Substitutions in a nanobody designed against a THAP4-like beta-barrel protein

The target is a THAP4-like heme-binding beta-barrel domain-containing protein from Nitrospirota.

Target sequence: MPSGIHRTLYTFFFLLILPLTTQAADLPDTSLTPLKFLVGEWKGADADGKAHKTTFTLSSGGTTLTEILTPPDSPPMTTLYYNDGDQLMLTHYCSLDNQPRMRAAPLKDGDKTITFSFVDATNLKNPTDVHMHQLSIEVKDHDHFTQTWTLSKAGKDVPKVFTFERVK

Starting nanobody, numbered sequentially along the chain: DVQLVESGGGLVQAGGSLRLSCAASGFTFSDEKMYWGRQAPGKGREWVSGINRDGSSAAYASSVKGRFTISRDNAKNTLYLQMNNLKPEDTALYYCAKLDVTDSNWYHYWGQGTQVTVSS

Folding the sequences together gives this model.
Amino acid sequence: MPSGIHRTLYTFFFLLILPLTTQAADLPDTSLTPLKFLVGEWKGADADGKAHKTTFTLSSGGTTLTEILTPPDSPPMTTLYYNDGDQLMLTHYCSLDNQPRMRAAPLKDGDKTITFSFVDATNLKNPTDVHMHQLSIEVKDHDHFTQTWTLSKAGKDVPKVFTFERVK
Amino acid sequence: DVQLVESGGGLVQAGGSLRLSCAASGFTFSDEKMYWGRQAPGKGREWVSGINRDGSSAAYASSVKGRFTISRDNAKNTLYLQMNNLKPEDTALYYCAKLDVTDSNWYHYWGQGTQVTVSS
């Protein structure tokens, strides 16, 4: 009875299995990882030269990305980005005193745009009341990105574009 | 046409009080959140306070909380800012504002402002 063959076969099986189970890098990435490059300070100006800025920080042990957006002539607003299972989510704490929640579409290879679509909101008495209904984040490169915030009023979508460059 | 006309500013000694008013026309006032902001000489515009449509909830910048009170009278289409215990650093042009939405953009519409000057 060849006992040496048994030991050799078990060793090869363990090595073969381990590399195949670590190929999770090919799966769609719905985590915060695609957004982590945003950490830092960002500034921009609109066509009229009015400044806007935003900052991104990690909190809650790296499980929440916190944005503070300061538009021109407007109160700063907070947006929290987080996961719900495999889904990338946000909750926006709007100066309109409602709190829209949105869900990102899954990212595909080569996508430069992450779009968050409306799910629901707290403190929204009627569905037609004014609220933020969509956010798109378009990455140009490591130091440049654009946000498009889409406001809904009476069922009409009105976009506003914020272009940012990294500070420092 | 949207109009926001601020009044009630003036010269006041430190520790004093003023009440600002903002007369609104050209829109349904009771449908809109309203805001106060200010701009000191050589500074950017600073958000001061905001109030929801029915006046039941208000928010304040940390620099004015406990000293300033925002209110509204929807029957008179008027927004107010009661400013107590005024300090020299409160010297600014004070504006009221609302969200304005066009077919292609949204932004805050601001009045012309009323000057508040606090002497030491």

All complexes here are models, and the binding outcomes drawn from them are predictions rather than measurements.

1. The first mutant has glycine in place of Tyr35 in CDR1 and histidine in place of Asn105 in CDR3. Tyr35 hydrogen-bonds to the backbone of target Ser95, while Asn105 only grazes target Val158, Pro159 and Lys160. The calculation strongly disfavors the pair, so the starting design remains the parent. No reliable pose emerges. Losing the tyrosine side chain is a plausible cause, but the two effects cannot be separated.

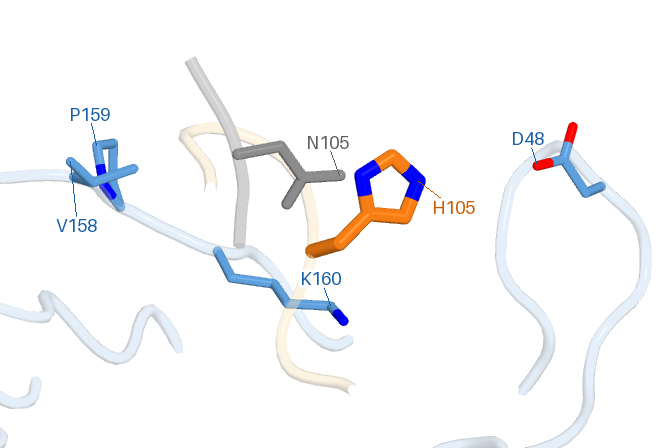
Histidine (orange) in place of Asn105 (gray), overlaid on the parent's pose, with target Asp48, Val158, Pro159 and Lys160 in blue. Only one of the repeated predictions is pictured each time, with dashes for its possible hydrogen bonds; the text follows the consensus of the predictions, so the two can differ.

2. Arginine goes in place of Ser57 in CDR2, and serine in place of Asp103 in CDR3. The old residues brush target Asp97 and Val158, respectively. This mutant comes out behind in the prediction and is dropped. Its placement on the target is uncertain, and such marginal contacts do not explain the loss.

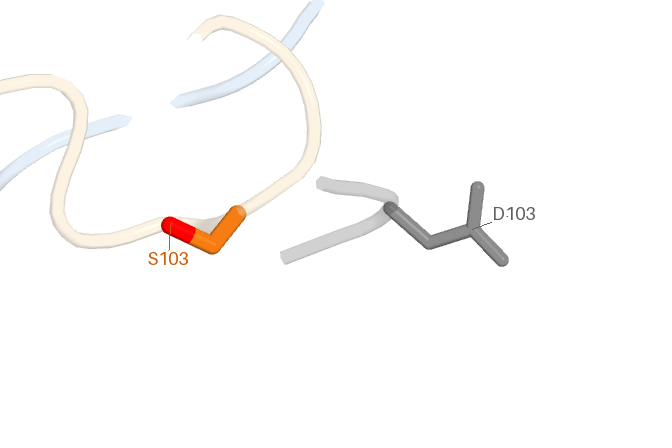
Serine in place of Asp103, overlaid on the parent's pose, with no target residue near enough to draw.

3. Next is valine in place of Lys33, a CDR1 residue that lies against target Leu96 and hydrogen-bonds to its backbone. The mutant is a better predicted binder and becomes the parent. Valine keeps the packing without the hydrogen bond, and binder Val101 now reaches target Leu151. Salt bridges from binder Glu32 and Arg53 to target Lys153 and Asp129, respectively, disappear. A compact nonpolar side chain beside Leu96 seems to be worth more than those polar links.

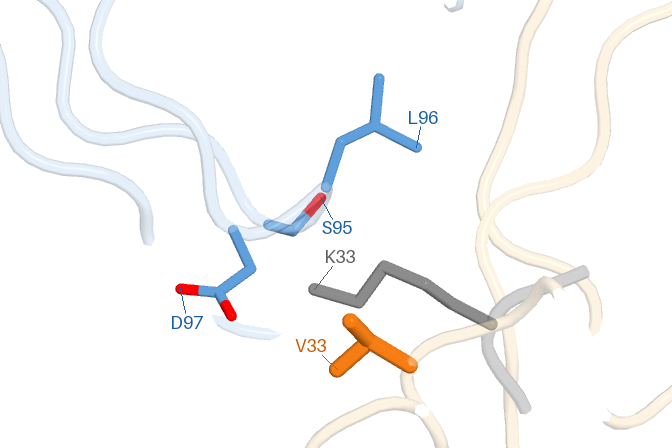
Valine in place of Lys33, with target Ser95, Leu96 and Asp97.

4. Leucine goes in place of Val33, which rests on target Leu96. The substitution is predicted to be deleterious, and valine stays. Leucine still meets Leu96, and binder Asp103 gains a salt bridge to target Lys156, so the contacts show no obvious defect. The shorter, beta-branched valine may simply fit better.

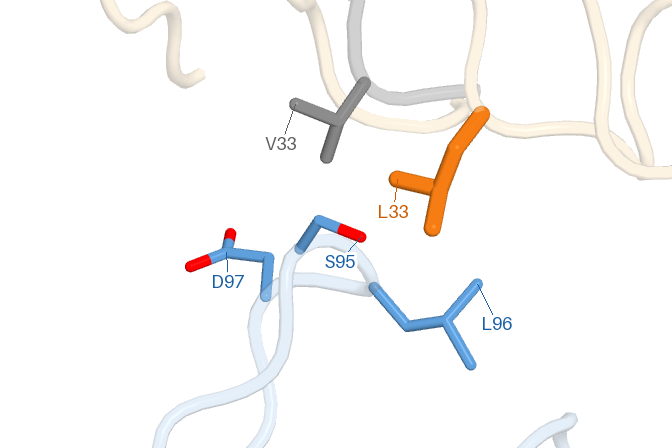
Leucine in place of Val33, with target Ser95, Leu96 and Asp97.

5. This mutant carries glutamate in place of Asp103, which only skims target Val158. The prediction is neutral, and the parent is kept. Glutamate lightly touches target Lys156 and Val158, while binder Arg45 forms a salt bridge with target Asp73. The same charge on a longer arm probably matters little at the edge of the interface.

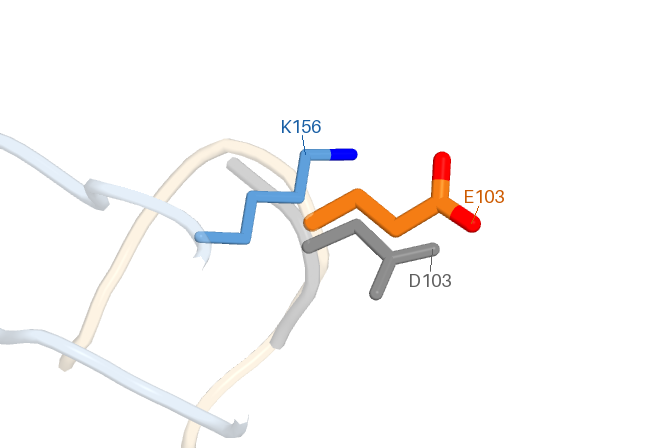
Glutamate in place of Asp103, with target Lys156.

6. Isoleucine goes in place of Trp106 in CDR3. The tryptophan nestles among target Met132, Trp149, Leu151, Val158, Lys160 and Phe162. It also hydrogen-bonds to the Trp149 backbone and, through its own backbone, to Lys160. The result is a poorer predicted binder, which is set aside. Isoleucine holds only Leu151 and Val158, and binder Arg45 loses its packing against target Asp73. A small aliphatic side chain apparently cannot cover this broad, largely hydrophobic patch, and it has nothing to replace the indole NH.

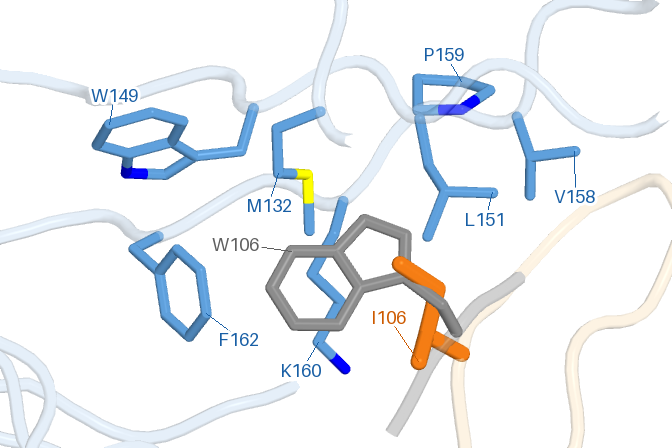
Isoleucine in place of Trp106, with target residues including Met132, Trp149, Leu151, Val158 and Phe162.

7. Two CDR3 substitutions come together: glycine in place of Leu99 and glutamate in place of Ser104. Leu99 leans on target Leu96, whereas Ser104 makes only glancing contact with target Val158 and Pro159. The mutant comes out far behind in the prediction and is discarded. It has no dependable pose. Glycine removes nonpolar packing and may loosen the loop, while glutamate brings charge near nonpolar residues, so either could be responsible.

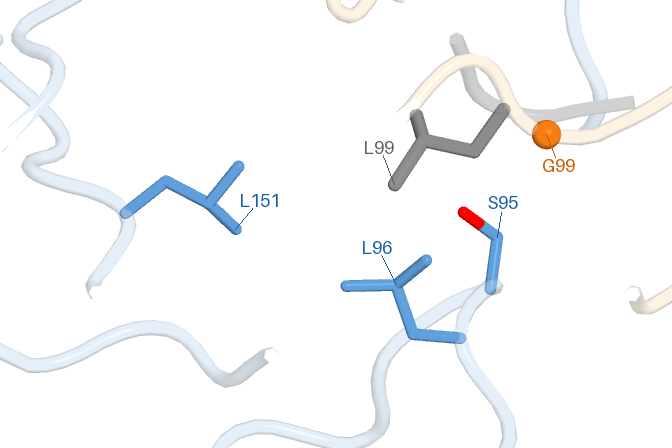
Glycine in place of Leu99, with target Ser95, Leu96 and Leu151.

8. Threonine alone goes in place of Ser104, at the fringe of target Val158 and Pro159. The calculation has no real preference, so serine stays. Threonine makes the same faint contacts, and binder Arg53 and Asp103 gain salt bridges to target Asp97 and Lys156, respectively. A small hydroxyl-bearing side chain seems acceptable here, and the added ion pairs bring no evident benefit.

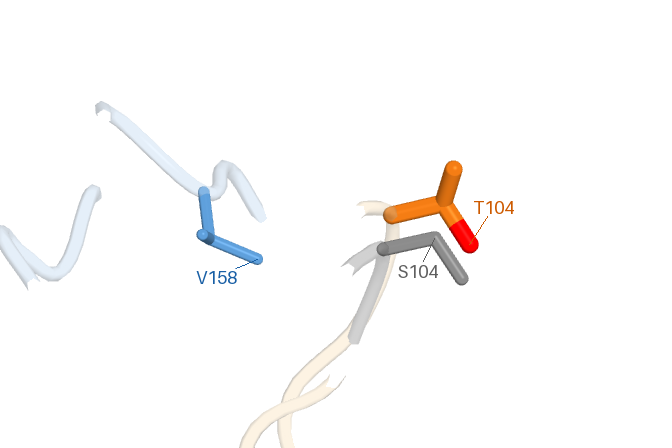
Threonine in place of Ser104, with target Val158.

9. Here we have alanine in place of Tyr35 and tyrosine in place of Ser104. Tyr35 sits against target Pro75 and Ser95 and bonds to the Ser95 backbone, while Ser104 brushes target Val158 and Pro159. The combination is predicted to be severely deleterious and is not kept. The model finds no convincing pose. Both mutants that strip position 35 have now lost their pose, which suggests that bulk matters there, although each carries a second substitution.

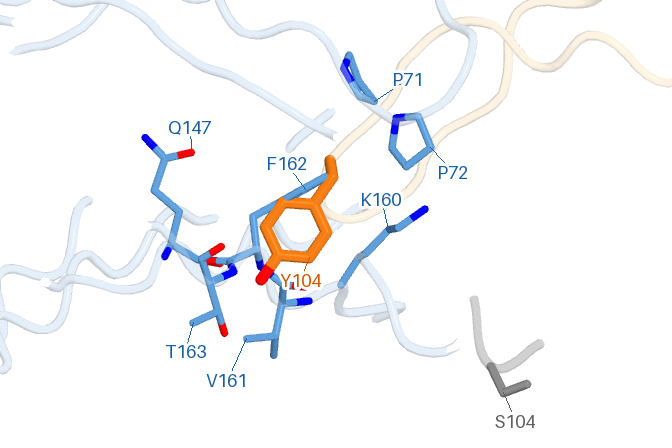
Tyrosine in place of Ser104, overlaid on the parent's pose, with target residues including Pro71, Gln147, Lys160 and Phe162.

10. Phenylalanine goes in place of Leu99, whose partner is target Leu96. The calculation favors this mutant, and it becomes the parent. The ring keeps Leu96 and extends to target Leu151. It probably helps by joining that loop leucine and the strand surface around binder Trp106 into one continuous nonpolar contact.

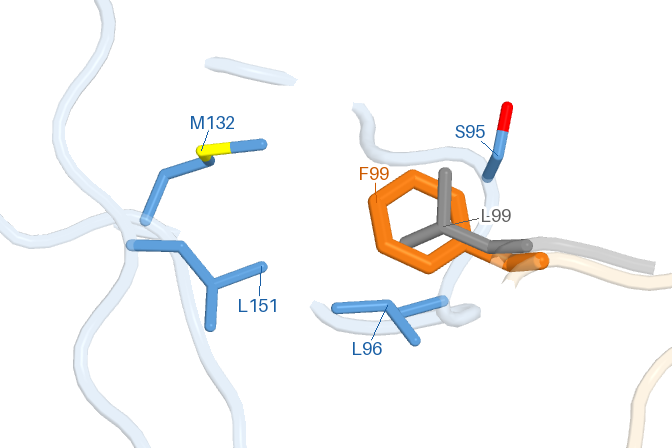
Phenylalanine in place of Leu99, with target Ser95, Leu96, Met132 and Leu151.

11. Now alanine goes in place of Ser104, which still only grazes target Val158 and Pro159. The mutant is a poorer predicted binder, so serine is retained. Alanine lightly touches those residues and target Lys160. Binder Phe99 loses target Leu151, and binder Trp106 loses its hydrogen bonds to target Trp149 and Lys160. New polar links from binder Arg53 to target Asp97 and Asn123 do not compensate. Since threonine is tolerated, the hydroxyl may help hold CDR3 in shape.

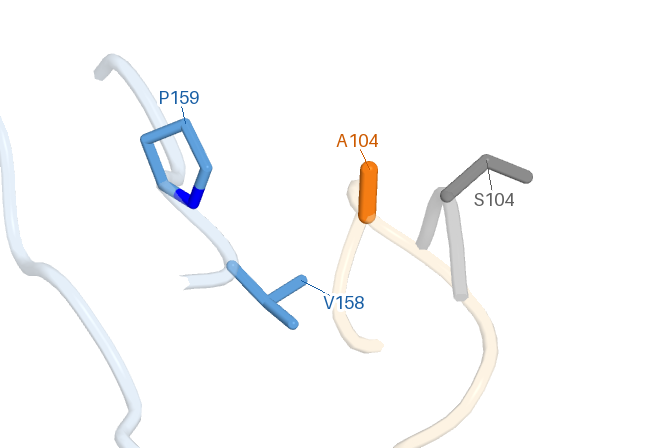
Alanine in place of Ser104, with the parent overlaid on the mutant's pose, beside target Val158 and Pro159.

12. This mutant has leucine in place of Tyr35, which contacts target Pro75 and bonds to the backbone of target Ser95. The substitution is predicted to be neutral, and the parent keeps tyrosine. Leucine retains Pro75 but gives up the hydrogen bond. Binder His108 loses its packing on target Ser74 and Pro75, while binder Asp103 packs against target Lys156 and binder Trp106 bonds to the backbone of target Val158. Position 35 therefore seems to need enough bulk to meet the proline more than it needs a hydroxyl.

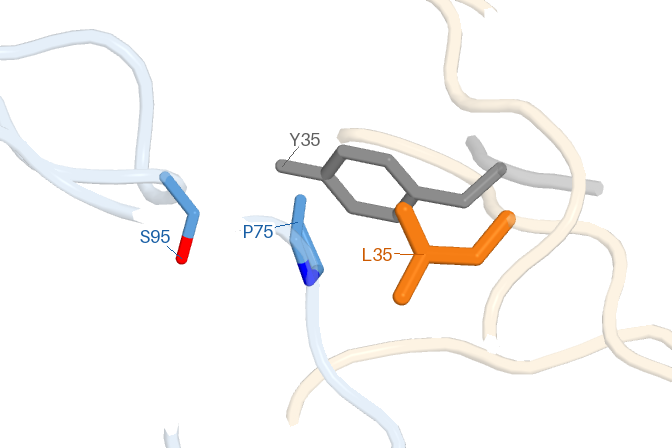
Leucine in place of Tyr35, with target Pro75 and Ser95.

13. In CDR3, phenylalanine goes in place of Val101 and valine in place of Asp103. Val101 lies against target Leu151, Lys153 and Val158, and in this parent Asp103 forms a salt bridge with target Lys156. The prediction puts the pair far behind, and neither is kept. Phe101 contacts target Leu96, Met132 and Leu151, while Val103 merely skims Val158. Binder Phe99 and Trp106 both lose Leu151, and Trp106 loses its bond to target Trp149, although binder Arg53 gains target Asp97. The new ring may crowd its aromatic neighbors, but removing the aspartate could also contribute.

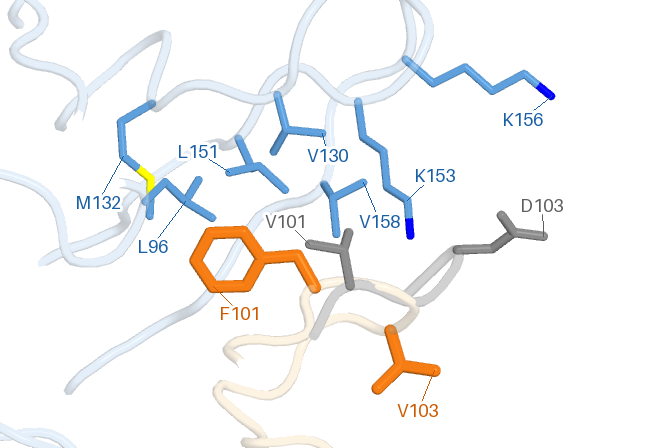
Phenylalanine in place of Val101 and valine in place of Asp103, with target residues including Leu96, Met132, Leu151, Lys156 and Val158.

14. Methionine goes in place of Trp106, which spans target Met132, Trp149, Leu151, Val158, Lys160 and Phe162 and hydrogen-bonds to Trp149 and Lys160. This is a much poorer predicted binder, and tryptophan stays. Methionine retains only the backbone hydrogen bond to Lys160. Together with the isoleucine result, this suggests that hydrophobicity alone is insufficient and that the site prefers the large, flat indole.

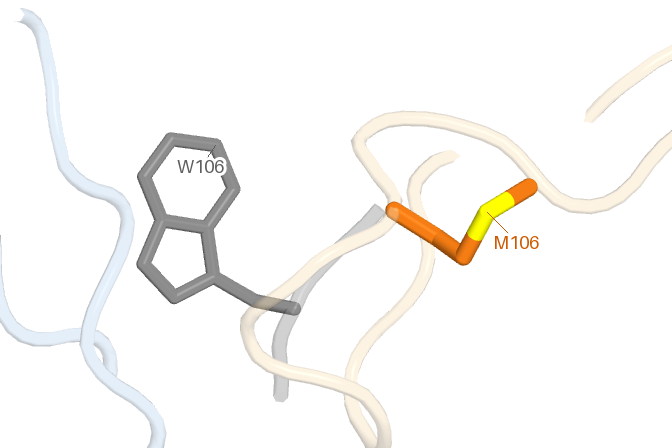
Methionine in place of Trp106, with the parent overlaid on the mutant's pose and no target residue near enough to draw.

15. Glutamate goes in place of Asp100 and phenylalanine in place of His108, both in CDR3. Asp100 has no consistent partner on the target, while His108 rests on target Ser74 and Pro75 and hydrogen-bonds to Ser74. The mutant comes out ahead in the prediction, and both substitutions are kept. Glu100 still makes no steady contact, and Phe108 covers Ser74, Pro75 and target Ser95. New hydrogen bonds join binder Val101, Asn105 and Trp110 to target Lys153, Lys160 and Asp73, respectively. Broader packing by the phenyl ring is a plausible reason, but Glu100 could act through loop shape, so neither can take sole credit.

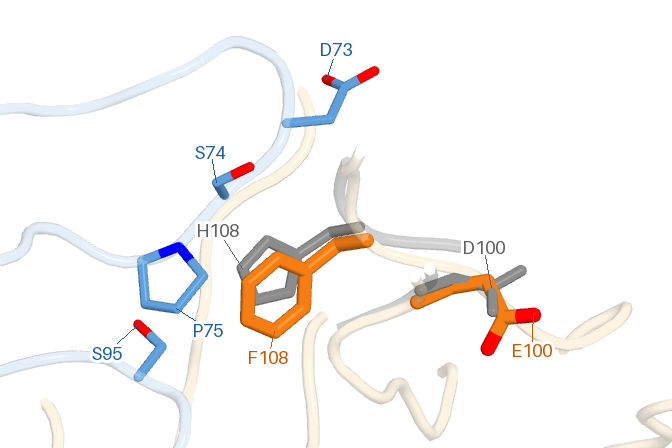
Phenylalanine in place of His108 and glutamate in place of Asp100, with target Asp73, Ser74, Pro75 and Ser95.

The best design overall is mutant 15, which carries Val33, Phe99, Glu100 and Phe108 and is a far better predicted binder than the starting nanobody.

Final sequence: DVQLVESGGGLVQAGGSLRLSCAASGFTFSDEVMYWGRQAPGKGREWVSGINRDGSSAAYASSVKGRFTISRDNAKNTLYLQMNNLKPEDTALYYCAKFEVTDSNWYFYWGQGTQVTVSS

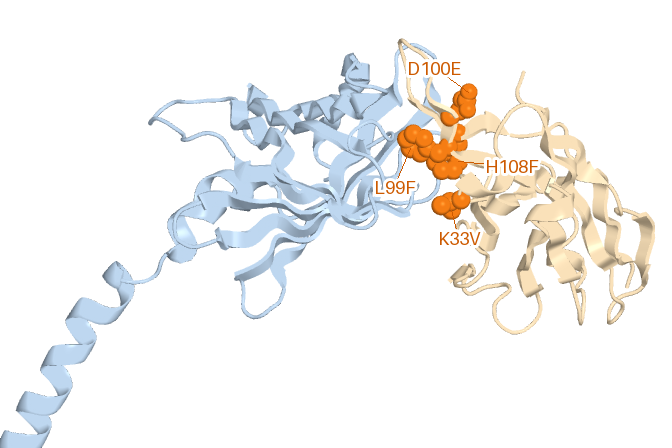
The final complex, with the target in pale blue, the binder in pale orange and the side chains that differ from the start as orange spheres.

The predictions favor a binder that covers the target's nonpolar strand surface with well-fitted CDR3 side chains. Tryptophan at 106 is central, lying against target Met77, Met132, Trp149, Leu151, Val158, Lys160 and Phe162. Phenylalanine at 99 links target Leu96 to Met132 and Leu151, with valine at 101 alongside. Facing the target's loops, the models prefer a compact valine at 33, near Leu96 and Asp97, and accept tyrosine or leucine at 35, against Pro75. Phenylalanine at 108, tested only with glutamate at 100, joins framework Arg45, Trp47 and Trp110 in covering target Asp73 to Pro75. Position 104 does best with serine or threonine, despite hardly touching the target.

The calculations argue against aliphatic replacements for Trp106, a longer side chain at 33 and alanine at 104. Less certainly, because the evidence comes from double mutants, they also disfavor very small residues at 35 or 99 and an extra ring at 101. Peripheral salt bridges come and go without tracking the outcome, so nonpolar fit is the better guide to predicted binding at this site.